# Side-chain changes in a nanobody against a bacterial sensor histidine kinase

A surface that mixes glutamates with exposed nonpolar side chains poses a chemical problem: a binder has to cover the nonpolar groups without paying too much to strip water from the neighboring carboxylates. The site examined here was such a surface, on a bacterial response regulator receiver sensor signal transduction histidine kinase.

Target sequence, possibly a single domain of the protein: MEKMNSEKIRVLLVDDEEGFRSAIARRLGKRGIFPMQAGSGEECLEILGVEPVDVVVLDVKMPGIGGIETLKIIRTSHANVQVILLTGNVAVSDGVEGIKSGAFDYLTKPVEIDHLHTKIMQAFDIRKLQQEQEKEREYRAKLEKKWLKQSALWPLEPCPPVLHMK

Starting nanobody (VHH): EVQLVESGGGLVQAGGSLGLSCSASGLTSRLVAMGWYRQAPGKQREFVARIYLLGAATYADTVKGRFTISRDNAKNTVYLQMNSLKPEDTAVYYCSSKDAYSEKYWGQGTLVTVSS

Predicted starting complex, target first:
């Protein structure tokens, strides 16, 4: 078993077929990835509202809001989360719609687990880069605020006139 | 270990109301879904209602408009308000829950008897 660095990839696996979802989760577990699970797009969005997630693996065809609408909501409300779509058919239109809507990539079922694992790792690399860019922006903003405070206060007050009172 | 404890069951007249509650303890992760199932004598356990962390709720068709599910996330407690009760609602009501890793938990059940 390979010892990984201190960061763990937080994956949410979304598919309405419990048997398929459980099998994928078990196979990813053998590779050190222990995904959270949702049975619907609605449940996916509930989990995203309360748990940190790096990568969502999202089935396109599900009852309810479905995978494409779920993806659009994720991209609007959780923009740093990377999404990999799974499709149960070879229709290019579903994959193309997904990419146009901001998915990192898509895979067709049946899913080859080493291919999925590779895509998860690639999506995580993008997530990490976004985190580094955000930290840099925050640091620069903090330094700019410090400089503006120092400039605005330096030195503005002559000897205070309150000393005349005596 | 995670434990679910139901309360609030009892005997009520048809047309009456009853509130159930269920508290979770021993948690190692958040409960994404909490809900209620019921089992009448000689019948299969059936879904009643489910509520998610952010408040989305679903109901069985047989209870829509009469039952209301709610939850208190700070207390890890789910409530089922049952109004306009019918003799057909007589059952053992089981609290259920699921965490973010799809681990499922069940309570011991509380009996609700609706007299005609």

Residues are numbered sequentially along each chain, not by an antibody scheme. All structures and binding effects described here were computed, and none was measured. Each trial was compared with the best design up to that point, called the reference. The first reference was the starting nanobody, which could not be placed reliably on the target.

## Trial 1: R30L

R30L, in CDR1, lowered predicted affinity and was not kept. It exchanged a long cationic side chain for a branched nonpolar one. Losing positive charge may be costly near an acidic surface, but neither design had a dependable pose in which to check this.

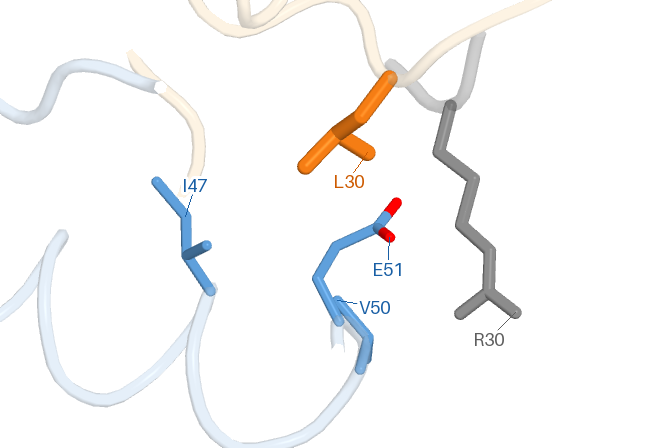
R30L with target I47, V50 and E51, showing the old side chain in gray, the new one in orange and target residues in blue. Throughout, dashed lines are the polar contacts of just the one model drawn; the text follows the consensus of the predictions, so the two can differ.

## Trial 2: Y101Q

In CDR3, Y101Q was inferior by the score. Glutamine retained hydrogen-bonding capacity but gave up the broad aromatic face of tyrosine. With both binding modes uncertain, no particular contact could account for the loss.

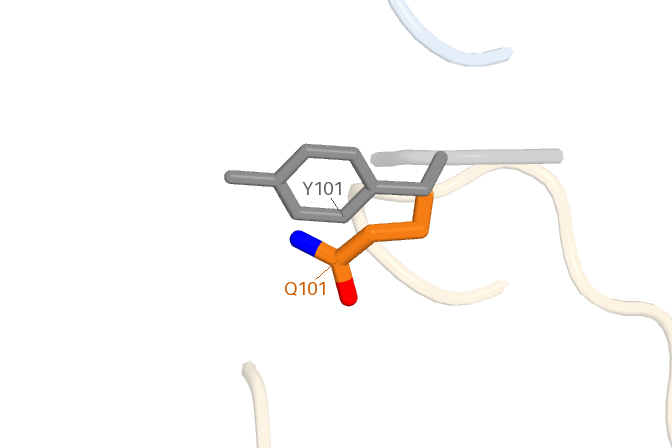
Y101Q, with the old binder superimposed on the new pose and no target residue near enough to draw.

## Trial 3: Y101P

Predicted affinity also fell with Y101P. Proline removed the aromatic ring and the backbone NH, and would be expected to restrict the loop. The pose remained unresolved, although the two results at this position suggested that tyrosine supplied something useful. Y101 stayed.

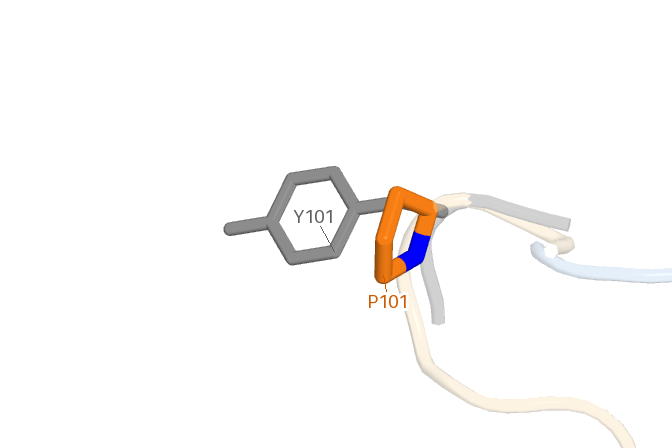
Y101P, with the old binder overlaid on the new pose and no target residue within drawing range.

## Trial 4: R30M

R30M was predicted to destabilize the complex, and again no reliable pose emerged. Methionine preserved much of the length and flexibility of arginine. Taken with R30L, this suggested that the guanidinium group mattered, and R30 was retained.

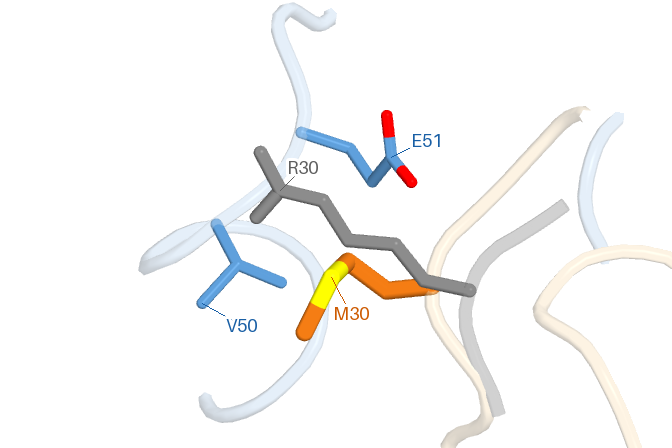
R30M with target V50 and E51.

## Trial 5: L54Y

The CDR2 change L54Y gave lower predicted affinity and was discarded. A larger, flatter and more polar side chain replaced leucine. Neither design was placed firmly enough for contacts to explain the result.

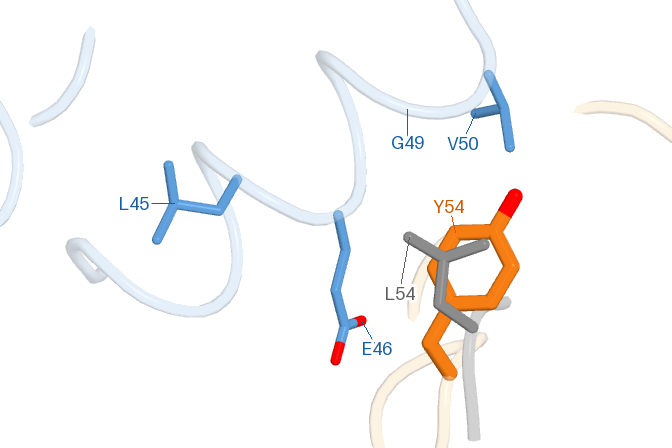
L54Y with target L45, E46, G49 and V50.

## Trial 6: Y52Q

Predicted affinity rose with Y52Q in CDR2, and this variant became the reference. The nanobody now adopted a well-defined pose, in which Q52 only grazed target E43 and E46. A small, neutral amide is plausibly easy to accommodate beside carboxylates, but such marginal contacts did not explain the gain.

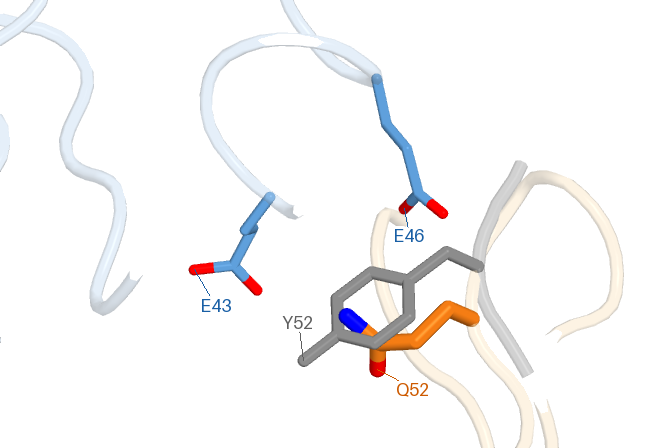
Y52Q with target E43 and E46.

## Trial 7: A100G

A100G, in CDR3, was predicted to destabilize the complex severely and was rejected. In the reference, A100 rested against target M36 and shared a backbone-to-backbone hydrogen bond with Q37, both on a target strand. The glycine variant had no dependable pose. Glycine can form the same hydrogen bond, so the likelier causes were the missing methyl group and greater loop flexibility.

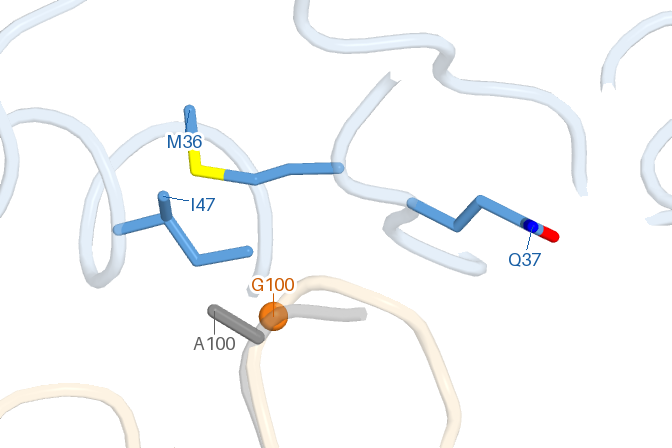
A100G with target M36, Q37 and I47.

## Trial 8: L53K

With L53K in CDR2, predicted affinity fell sharply. L53 had lain against target E46 and V50, with its backbone hydrogen-bonded to E46, whereas the lysine variant could not be positioned with confidence. Despite the nearby glutamate, this position appeared to need a nonpolar partner for V50. Leucine remained.

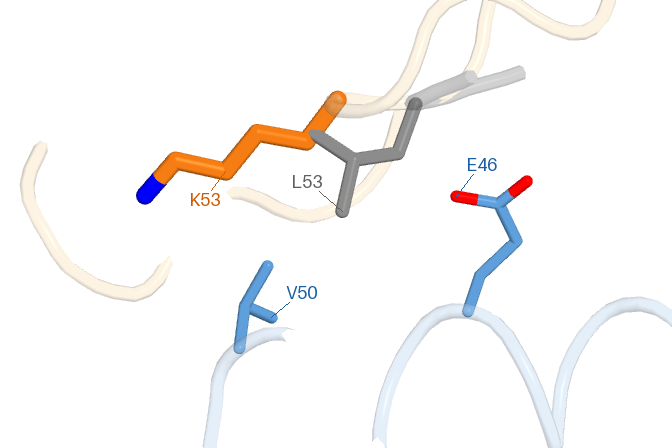
L53K with target E46 and V50.

## Trial 9: Q52L

Q52L was far inferior by the score and was dropped. The light contact of Q52 with target E43 and E46 gave way to an uncertain binding mode. Leucine is close to glutamine in size but has no polar group, so it may have shielded the carboxylates from water without compensation.

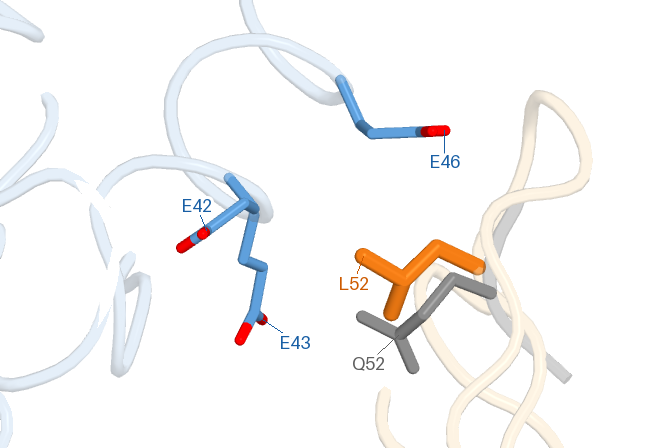
Q52L with target E42, E43 and E46.

## Trial 10: L54H

L54H lowered predicted affinity, leaving the reference unchanged. Histidine sat against target E46, as leucine had. Elsewhere, binder A100 gained contact with target I47, while binder K104 lost its salt bridge to target E18. That lost ion pair may have outweighed the added packing, since the local contact offered no explanation.

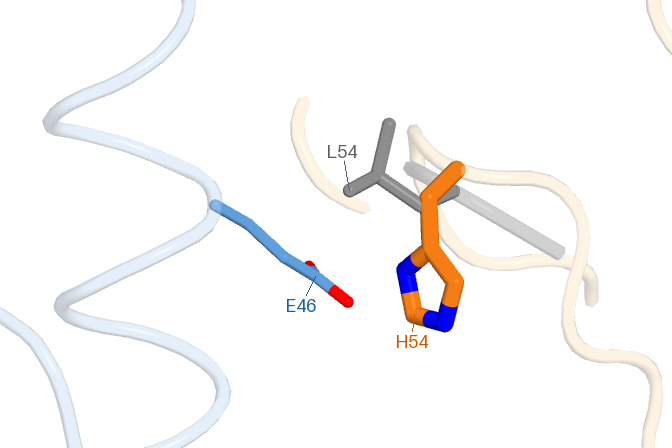
L54H with target E46.

## Trial 11: V32I

V32I, in CDR1, was predicted to stabilize the complex and was carried forward with Y52Q. Like valine, isoleucine contacted target E43 and I47, and binder Q52 now formed hydrogen bonds to target E43 and E46. The additional carbon may have adjusted the fit against the helix so that the neighboring loop met those carboxylates more favorably.

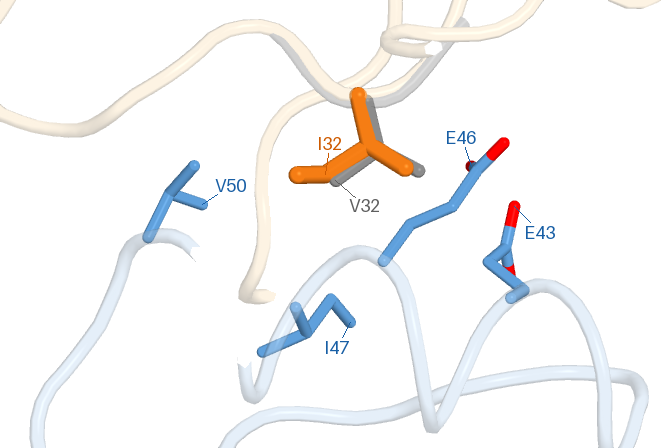
V32I with target E43, E46, I47 and V50.

## Trial 12: L53I

Predicted affinity was essentially unchanged by L53I, which was not adopted in this trial. Both isomers lay against target V50, and binder Q52 picked up packing against target E46. In contrast to lysine, a differently branched hydrocarbon was tolerated, consistent with a need for nonpolar character more than an exact shape.

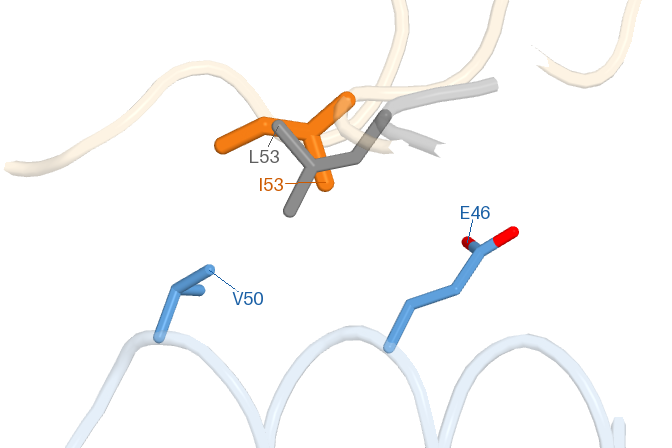
L53I with target E46 and V50.

## Trial 13: R30Y/L53K/A100Y

The combination R30Y/L53K/A100Y gave much lower predicted affinity and was rejected. In the reference, binder R30 and L53 both touched target V50, and the R30 backbone hydrogen-bonded to target E51. Binder A100 contacted target M36 and paired with the backbone of Q37. The variant had no reliable pose.

L53K had been highly unfavorable alone in an earlier reference and may have been sufficient here. Loss of charge at position 30 or crowding at position 100 could have contributed, but neither tyrosine was tested separately.

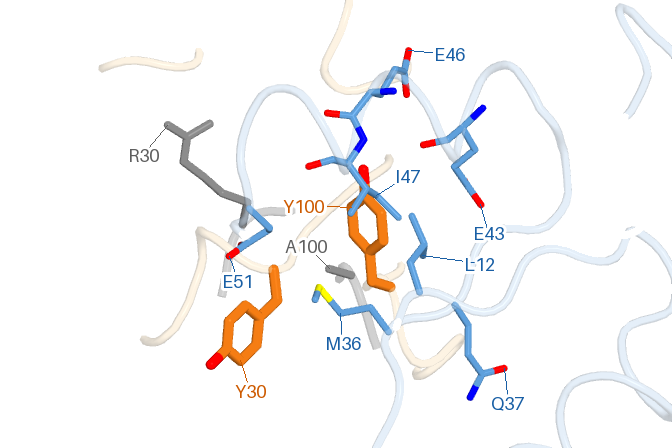
A100Y and R30Y, with the variant overlaid on the earlier design's pose, near target residues including M36, Q37, I47 and E51.

## Trial 14: Q52K

Q52K was inferior by the score and was not kept. Glutamine had hydrogen-bonded to target E43 and E46, whereas lysine only brushed E46. A complementary charge apparently could not replace those bonds when it formed no salt bridge.

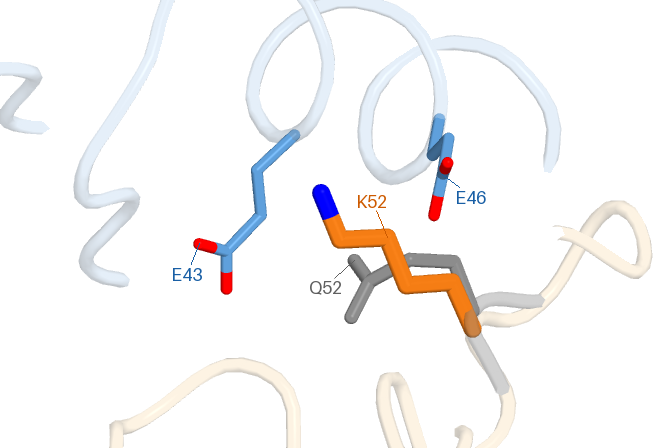
Q52K with target E43 and E46.

## Trial 15: Q52Y/L53I/A56L

The CDR2 combination Q52Y/L53I/A56L was superior by the score and became the reference. Y52 packed against target E43 and E46 in place of the glutamine hydrogen bonds. I53 maintained contact with target V50 and made a backbone hydrogen bond to E46. L56 reached target E42, where alanine had made no consistent contact.

Elsewhere, binder R30 gained a hydrogen bond to the backbone of target V50 and a salt bridge with E51. Binder L54 gained contact with target G49, and binder I32 lost contact with target E43.

No single change could be credited. L53I had been neutral alone, and A56L was never isolated. Tyrosine had been inferior to glutamine at position 52 in the starting design, so its value may have depended on its neighbors, or the other changes may have offset its cost.

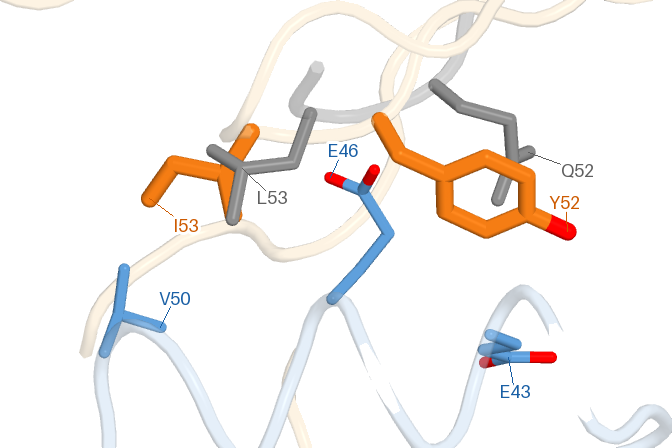
Q52Y and L53I with target E43, E46 and V50.

## Trial 16: Y52R

Predicted affinity fell with Y52R, and tyrosine was retained. Where Y52 had packed against target E43 and E46, arginine formed salt bridges with both and still lay against E46. However, binder R30 lost its packing against target V50 and its salt bridge with E51, instead touching E51 and bonding to it through the R30 backbone. Binder L54 lost its backbone hydrogen bond to target E46, while binder Y101 gained contact with target K3. The new ion pairs seemed not to repay the disturbance elsewhere.

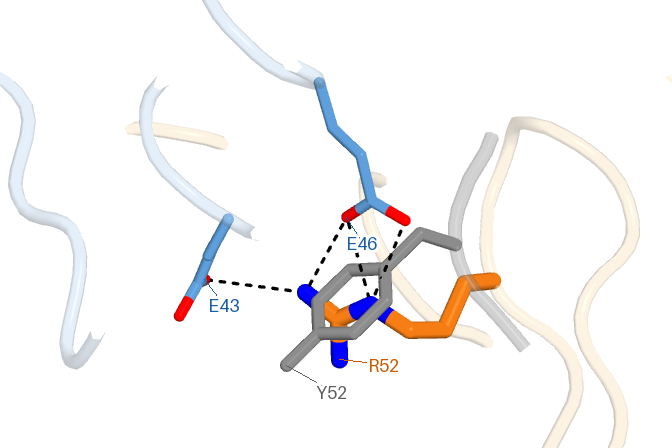
Y52R with target E43 and E46.

## The resulting design: V32I/L53I/A56L

The best design came from trial 15. It carried V32I/L53I/A56L relative to the start, with position 52 returned to tyrosine. Its predicted affinity was far higher than that of the starting nanobody, and its interface was modelled with confidence.

Final sequence: EVQLVESGGGLVQAGGSLGLSCSASGLTSRLIAMGWYRQAPGKQREFVARIYILGLATYADTVKGRFTISRDNAKNTVYLQMNSLKPEDTAVYYCSSKDAYSEKYWGQGTLVTVSS

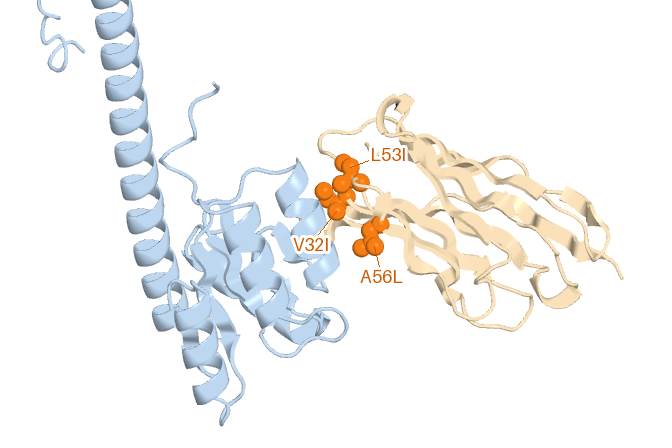
The whole final complex, with the target in pale blue, the binder in pale orange and side chains that differ from the start as orange spheres.

## What the predictions favored at this site

Along the target helix from E42 to V50, the predictions favored branched nonpolar binder residues: I32 against I47, leucine or isoleucine at 53 against V50, and L54 against E46, G49 and V50. The backbones of binder residues 53 and 54 supplied hydrogen bonds to E46. L56 covered target E42, although its separate value was unknown. Position 52 was best served by a neutral side chain with a polar group, glutamine or tyrosine according to context.

Beside the target strand, the favored binder residues were A100, which touched M36 and paired with the Q37 backbone, and aromatic Y101, which covered P35 and M36. Binder S102 also contacted Q37. Salt bridges linked binder R30, K98 and K104 to target E51, E43 and E18, respectively, though of these only R30 was varied.

The predictions argued against adding positive charge merely because the site was acidic: lysine at 52 or 53 and arginine at 52 all lowered predicted affinity. They also disfavored nonpolar replacements for R30, leucine at 52, tyrosine or histidine at 54, glycine at 100, and glutamine or proline at 101.